User: The target is a haloacid dehalogenase-like hydrolase from Propionibacterium.

Target sequence: MTHSADTTDANRPRALEAVLWDFDGTLVNTEPMWFDAETEYVTGHGAPWPPEEARGYAGAAWTTSGGAMRDRLVEYGVDPSLTAWGVYDEVTGIVVRRLRASGGPMPGVLELLERVRAAGVPNAVVSASQARLVEAGLEVIGAADAFDALVTGPMIDHGKPDPDGYLLAARMLDVRPHRCVVIEDSPTGCESGRRAGALVVGVPSVVPLPPAPGQLRRTTLEGLTVEELERAVHEHLAEPAPVDVTGRAR

Starting nanobody, numbered sequentially along the chain: QLQLVESGGGLVQPGGSLRLSCEASGFTFSRSIMGWYRQAPGKQRELVAFITHRGSTKYADSVKGRFTISRDNAKNTVYLQMNSLRPEDTAIYYCAKIINFTADDMWAGASYWGKGTPVTVSS

Computed backbone of the complex, before any changes:
């Protein structure tokens, strides 16, 4: 029976030091907008972008998806000077416009985000997406001021599943990674959070998540509470483990 | 509602010192990352320094060793002590609440700005 934490919450040391959020498919429902934006861009230049082929690039890095679109456009006689990055950047602009027109939060996101903020726990976003897309998405869902740090932009050498984005977020928040919760929708994102030493909460959106020891898995964030996250972090810290991936004591 | 009010700018001779202050309101200052940017005439605004809520700091190479950022959470105030000033430090200095970080730390982007305080370094 836990009684002191319920009555003197302001004086209790908190094990949960931060929540670190993935963006695409975790905070904001961006995946349909990427497909629609790619289709708009490629077909708007006079080349076909068949849905079956386009689906093969869902969730791909900008080098892969931008390269595929660039190659399609060049094949159909469009500007041979196009680059994978240039195409990706143009399509990102279309995603931003579509997001502002019809974007929305993933289920349970706003409720959990408000509970975390009310508890005085910092929030950060970690995304390979460009800052302008992340900022637009947060504005659209009414969470523009809900985050204490945004770690954004392509990380060519150290992208997920490497832990570098989540470690940077923890460093900027001055928190210990093993006292963080990472919320992710993808296997590579969940692995990134685990490699950072965080407690991972997986909420699949487009691809299934395989089971992993010590990882929480939810079908939705609806109903998830800060008390549940705090208990999960306590259990995470209680496991016999050496120092975190940075060499610091847990 | 969110407000960042800079002060302490002015005219100073090369080699001199100034201390800039920024009083903040409308947000939880003690949990925020605060910084100073500057913009010289005809140039892009650039990061000078930032300080995290726990006191970790970072400086632009051009000011390292000469400028010191600090904070006083009881006063909701962030400071920039500028020593050994040079003519190239002439700029409008802006206080900022910083939220964006990229793989290039030099692009730690401010989301909220003060109105700025001018600093002129000339003989």
């Amino acid at each position: 029976m836990t009684h002191s934490a319920d009555t003197t919450d302001a004086n209790r040391p908190r094990a949960l030091e931060a929540v670190l959020w993935d963006f695409d498919g975790t905070l904001v429902n961006t995946e349909p907008m990427w497909f629609d934006a790619e289709t708009e861009y490629v077909t708007g230049h006079g080349a076909p972008w068949p849905p079956e082929e386009a689906r093969g690039y869902a969730g791909a890095a900008w080098t892969t998806s931008g390269g595929a679109m660039r190659d399609r456009l060049v094949e159909y006689g469009v500007d041979p000077s196009l680059t994978a990055w240039g195409v990706y950047d143009e399509v990102t602009g279309i995603v931003v416009r579509r997001l502002r027109a019809s974007g929305g939060p993933m289920p349970g996101v706003l409720e959990l985000l408000e509970r975390v903020r009310a508890a005085g726990v910092p929030n950060a976003v970690v995304s390979a997406s460009q800052a302008r897309l992340v900022e637009a998405g947060l504005e659209v869902i009414g969470a523009a001021d809900a985050f204490d740090a945004l770690v954004t932009g392509p990380m060519i050498d150290h992208g997920k599943p490497d832990p570098d984005g989540y470690l940077l977020a923890a460093r900027m928040l001055d928190v210990r990674p093993h006292r963080c919760v990472v919320i992710e929708d993808s296997p590579t994102g969940c692995e990134s959070g685990r490699r950072a030493g965080a407690l991972v909460v997986g909420v699949p959106s487009v691809v299934p998540l395989p089971p992993a020891p010590g990882q929480l898995r939810r079908t939705t964030l609806e109903g998830l509470t800060v008390e549940e996250l705090e208990r999960a972090v306590h259990e995470h810290l209680a496991e016999p483990a050496p120092v975190d991936v940075t060499g610091r004591a847990r | 509602q969110l407000q960042l009010v800079e002060s302490g700018g002015g005219l100073v001779q090369p080699g001199g010192s100034l201390r800039l202050s920024c009083e903040a309101s409308g947000f939880t200052f003690s949990r925020s990352i605060m910084g100073w940017y500057r913009q010289a005439p005809g140039k892009q605004r650039e990061l000078v320094a930032f300080i995290t809520h726990r006191g970790s700091t970072k400086y632009a190479d051009s000011v390292k060793g000469r400028f010191t950022i600090s904070r006083d959470n009881a006063k909701n105030t962030v400071y920039l002590q500028m020593n050994s000033l040079r003519p190239e430090d002439t700029a409008i200095y802006y206080c900022a609440k910083i939220i964006n970080f990229t793989a290039d730390d030099m692009w730690a982007g401010a989301s909220y700005w003060g109105k700025g305080t001018p600093v002129t370094v000339s003989s």

Reply: Every structure and outcome here is predicted, and none rests on a measurement.

User: What does F101M/Y112T do to the nanobody?

Reply: In CDR3, Phe101 rests against target Ala149 and Met172 and forms backbone hydrogen bonds with Leu150 and Thr152, while Tyr112 only grazes target Asp145. Computed binding goes down. No reliable pose emerges; losing either aromatic ring could be responsible.

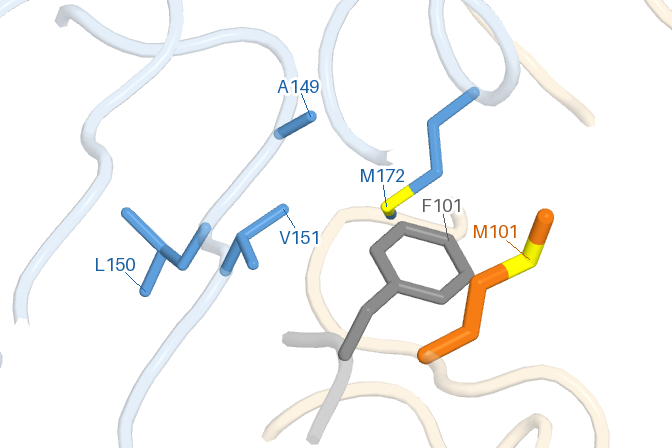
F101M is shown with the old side chain in gray, the new one in orange, and target Ala149, Leu150, Val151 and Met172 in blue. Throughout, dashed lines are the polar contacts of just the one model drawn; a bond that most other predictions lack is treated as absent in the text.

User: What about I99W?

Reply: Ile99 in CDR3 lies along target Phe147, Asp148, Ala149 and Leu150, pairing its backbone with that of Leu150. Predicted affinity is much lower with tryptophan. Its contacts are uncertain, but the bulky ring may not fit where the two backbones run so close.

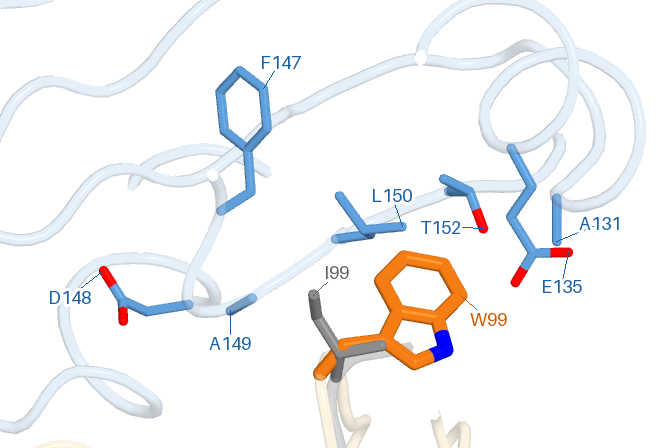
I99W is overlaid on the parent pose, beside target Phe147, Asp148, Ala149 and Leu150.

User: How does Y112R fare?

Reply: This replaces the CDR3 tyrosine that brushes target Asp145. The mutation is predicted to impair binding, and the complex cannot be modelled with confidence. So faint an original contact does not explain the loss.

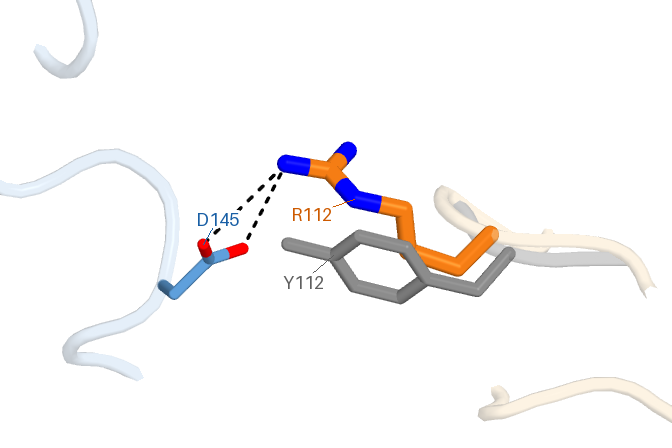
Y112R is shown with target Asp145.

User: And R31A?

Reply: Arg31 in CDR1 lightly touches target Arg117, Gly120, Val121 and Asp148. The variant is expected to be a weaker binder. Its placement is unclear, though alanine plausibly lacks the reach and polarity to engage this patch.

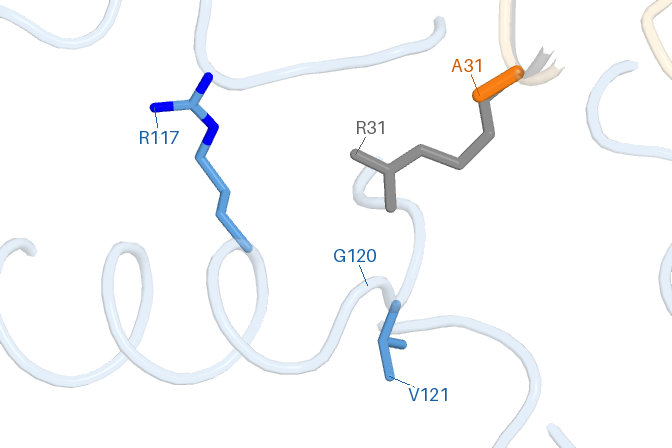
R31A is overlaid on the parent pose, near target Arg117, Gly120 and Val121.

User: What happens with H53R?

Reply: His53 in CDR2 sits against target Leu173 and hydrogen-bonds to its backbone. Computed binding goes up sharply, and this variant becomes the parent sequence. Arg53 keeps the hydrogen bond but loses the packing. A longer, flexible donor may meet the backbone more comfortably, and its positive charge may suit nearby target Asp174, although the contacts alone do not explain so large a gain.

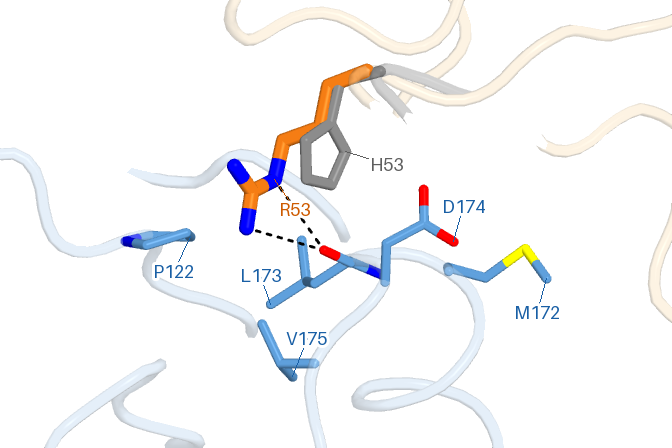
H53R is shown among target Pro122, Met172, Leu173, Asp174 and Val175.

User: What does R31D/I99Q do on that background?

Reply: In this parent sequence, Arg31 forms a salt bridge with target Asp148 while lying near the similarly charged Arg117. Binder Ile99 contacts target Ala149 and Leu150. The pair is computed to be highly unfavorable, with no dependable pose. Aspartate could repel Asp148, and glutamine puts a polar group against a nonpolar surface, but their effects cannot be separated.

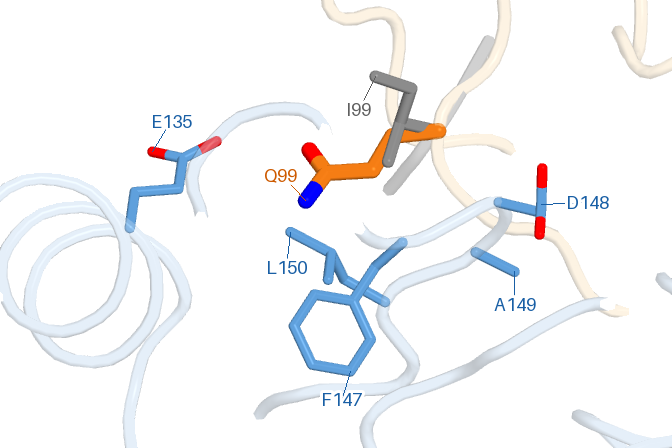
I99Q is overlaid on the parent pose, with target Phe147, Asp148, Ala149 and Leu150.

User: How about N100G/D105L?

Reply: Both positions are in CDR3. Asn100 hydrogen-bonds to target Glu135 and leans on Leu150, and Asp105 forms a salt bridge with target Arg171. Predicted affinity is far lower. The new contacts are unresolved, but neither replacement can make those polar interactions, and glycine may also loosen the loop.

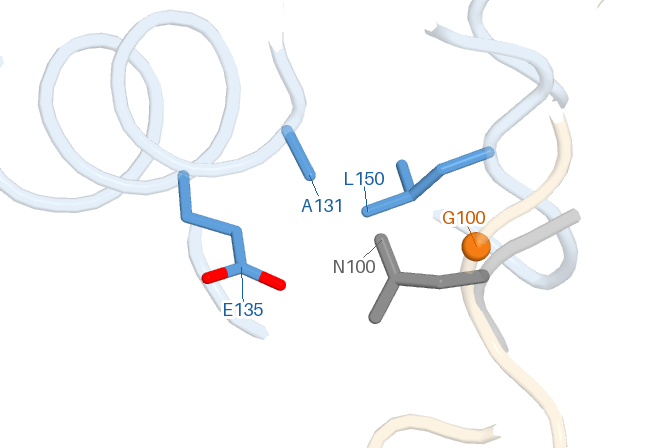
N100G is shown with target Ala131, Glu135 and Leu150.

User: What is the effect of R31N?

Reply: It removes the arginine that pairs with target Asp148. Computed binding goes down. Asn31 only skims target Gly120, Val121, Pro122 and Asp148. Elsewhere, binder Arg53 gains contact with target Pro122, while binder Arg54 loses its hydrogen bond to the backbone of target Asp174. The lost interactions probably outweigh any relief from repulsion by target Arg117.

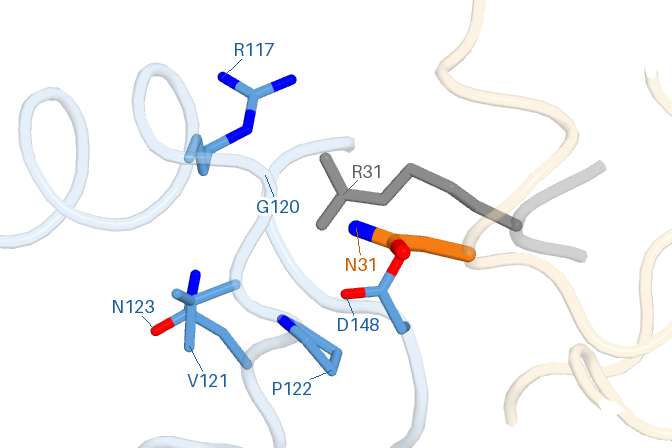
R31N is shown near target Arg117, Gly120, Val121, Pro122 and Asp148.

User: And R53F/F101H?

Reply: Arg53 bonds to the backbone of target Leu173, and Phe101 lies against target Ala149 and Met172. This variant is expected to be a much weaker binder, and it has no trustworthy pose. Phenylalanine's side chain cannot donate the hydrogen bond, and histidine is more polar than the ring it replaces. Either change could contribute.

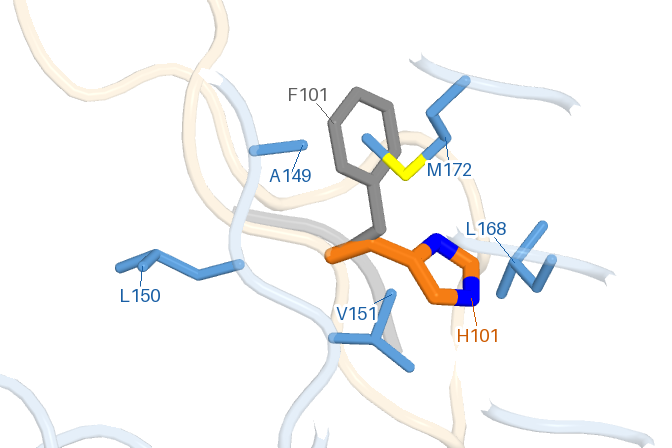
F101H is shown with target Ala149, Leu150, Val151, Leu168 and Met172.

User: What comes of F101L/A110S?

Reply: Along with Phe101 and its contacts to target Ala149 and Met172, this alters Ala110, a CDR3 residue resting on target Glu135. The mutations are predicted to impair binding severely. The resulting geometry is uncertain. Leucine may fill the space less well than a flat ring, or serine may disturb the alanine's contact.

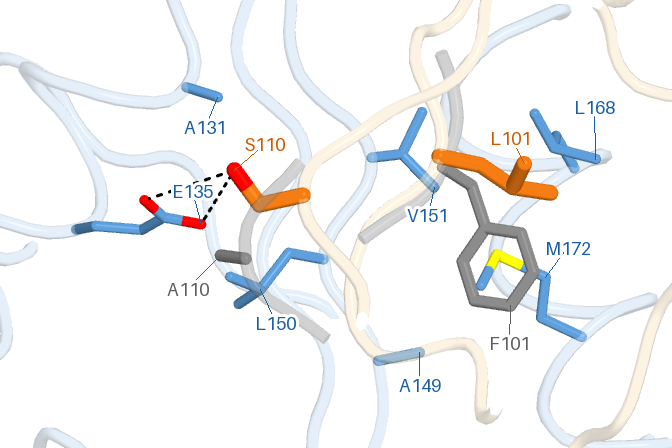
F101L/A110S is shown with target residues including Glu135, Ala149 and Met172.

User: How does R31T compare with the parent sequence?

Reply: Again the residue replaced is the arginine bridging to target Asp148. Predicted affinity is much lower, and no clear binding mode emerges. Like alanine and asparagine, threonine lacks arginine's length and charge, which may be their shared problem. Why it costs more than asparagine is unexplained.

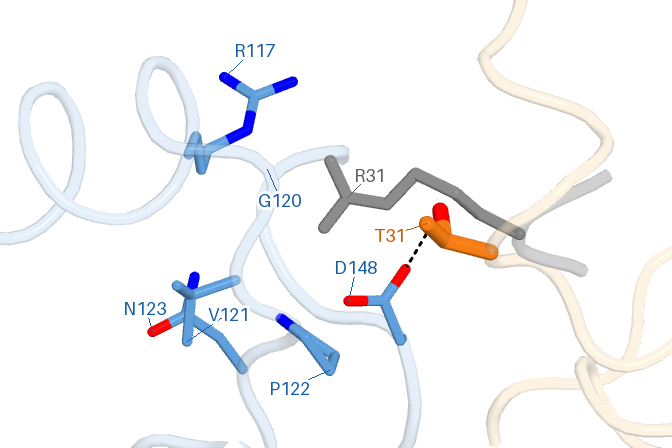
R31T is shown near target Arg117, Val121 and Asp148.

User: What about T102N?

Reply: Thr102 in CDR3 makes only glancing contact with target Thr152 and Leu168. Computed binding is essentially unchanged, and the parent sequence keeps threonine. Asn102 brushes the same residues plus target Gly153, suggesting that neither small polar side chain contributes much.

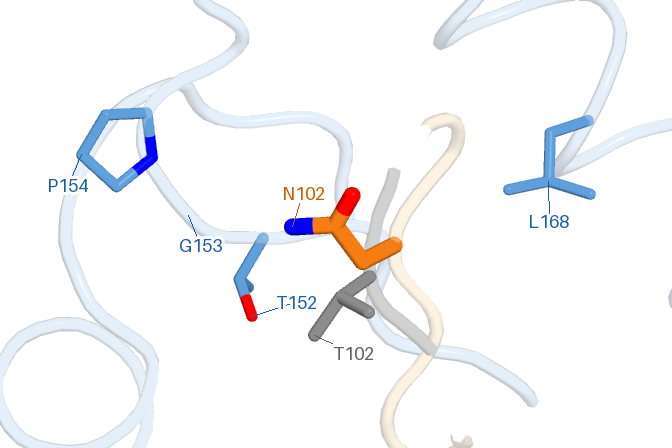
T102N is shown with target Thr152, Gly153, Pro154 and Leu168.

User: And I99T?

Reply: Ile99 presses against target Ala149 and Leu150 and pairs with the Leu150 backbone. Threonine is computed to be strongly unfavorable. Its contacts cannot be assigned, but it keeps isoleucine's branching while being smaller and polar. Taken with the tryptophan result, this suggests that the site needs both hydrophobicity and a particular size.

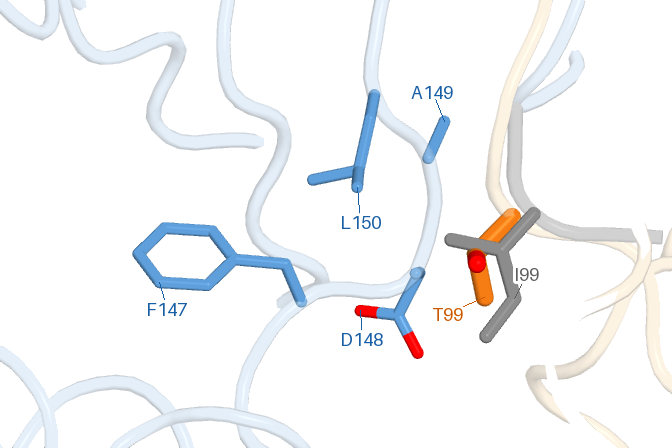
I99T is shown beside target Phe147, Asp148, Ala149 and Leu150.

User: What does N100F/F101I do?

Reply: Asn100 engages target Glu135 and Leu150, and Phe101 covers target Ala149 and Met172. Computed binding goes down steeply, without a reliable pose. Isoleucine may be a poor substitute for the ring at 101, or a wholly nonpolar residue at 100 may sit badly beside Glu135. The variant isolates neither.

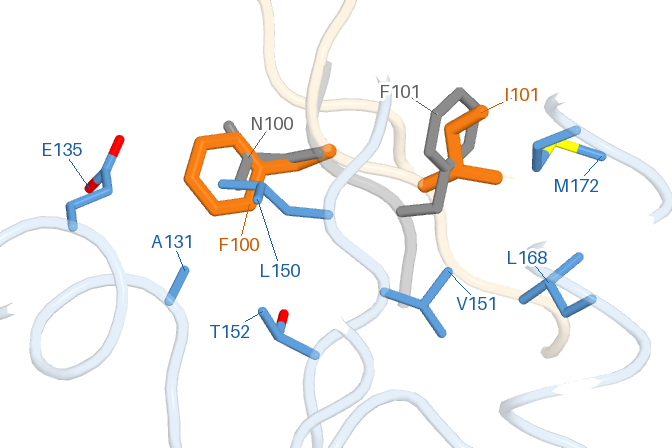
N100F/F101I is shown with target residues including Ala131, Glu135, Leu150 and Met172.

User: How about K58N/N100Y?

Reply: Lys58 in CDR2 has no persistent contact with the target, while Asn100 hydrogen-bonds to target Glu135 and touches Leu150. Predicted affinity is much higher, and both mutations join the parent sequence. Asn58 also makes no lasting contact. Tyr100 gives up the Glu135 bond and settles against target Ala131 and Leu150. Its ring may cover this nonpolar patch while its hydroxyl tolerates the polar surroundings. That is a plausible source of the gain, but a contribution from K58N cannot be excluded.

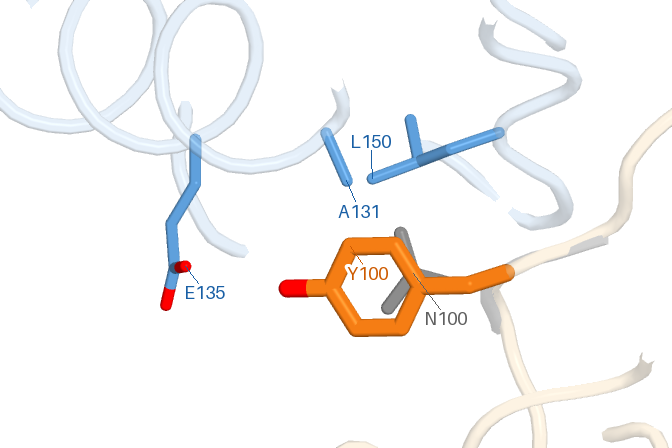
N100Y is shown with target Ala131, Glu135 and Leu150.

User: Which design comes out best overall?

Reply: The one carrying H53R/K58N/N100Y, which is expected to be a much stronger binder than the starting nanobody.

Its sequence is: QLQLVESGGGLVQPGGSLRLSCEASGFTFSRSIMGWYRQAPGKQRELVAFITRRGSTNYADSVKGRFTISRDNAKNTVYLQMNSLRPEDTAIYYCAKIIYFTADDMWAGASYWGKGTPVTVSS

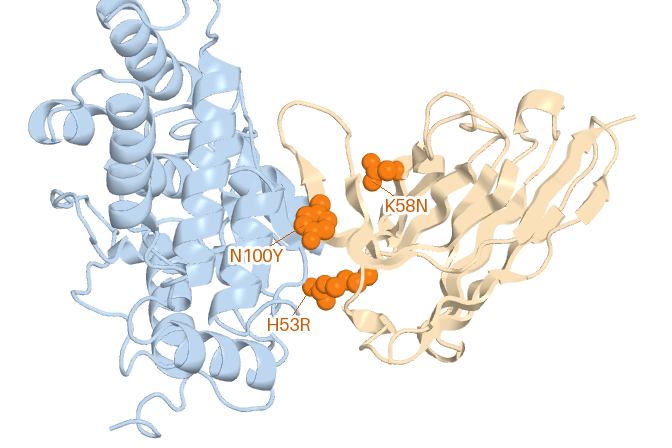
The whole final complex is shown with the target in pale blue, the binder in pale orange and the side chains of H53R/K58N/N100Y as orange spheres.

User: What does this target want from a binder?

Reply: The predictions favor a CDR3 that pairs its backbone with the target strand at Leu150 and Thr152 and covers the nearby nonpolar surface. That means a medium-sized hydrophobic side chain at 99, as in isoleucine, and probably tyrosine at 100 and phenylalanine at 101, though the evidence for those two comes only from paired mutations. Further along, binder Ala103 and Asp104 rest on target Met155, and Asp104 bonds to the backbone of target Ile156.

In CDR2, the predictions favor arginine over histidine at 53, bonding to the backbone of target Leu173. Binder Thr52, Arg54 and Ser56 hydrogen-bond to target Asp174, while binder Phe50 and Ile33 supply hydrophobic contact with target Met172. In CDR1, a long, positive arginine is preferred at 31, where it reaches target Asp148 and the Val121 backbone.

The predictions argue against shorter residues at 31, bulky or polar ones at 99, and arginine at 112. Replacing Phe101, or removing the polar groups at 100 and 105 together, also looks risky. Position 102 accepts either threonine or asparagine.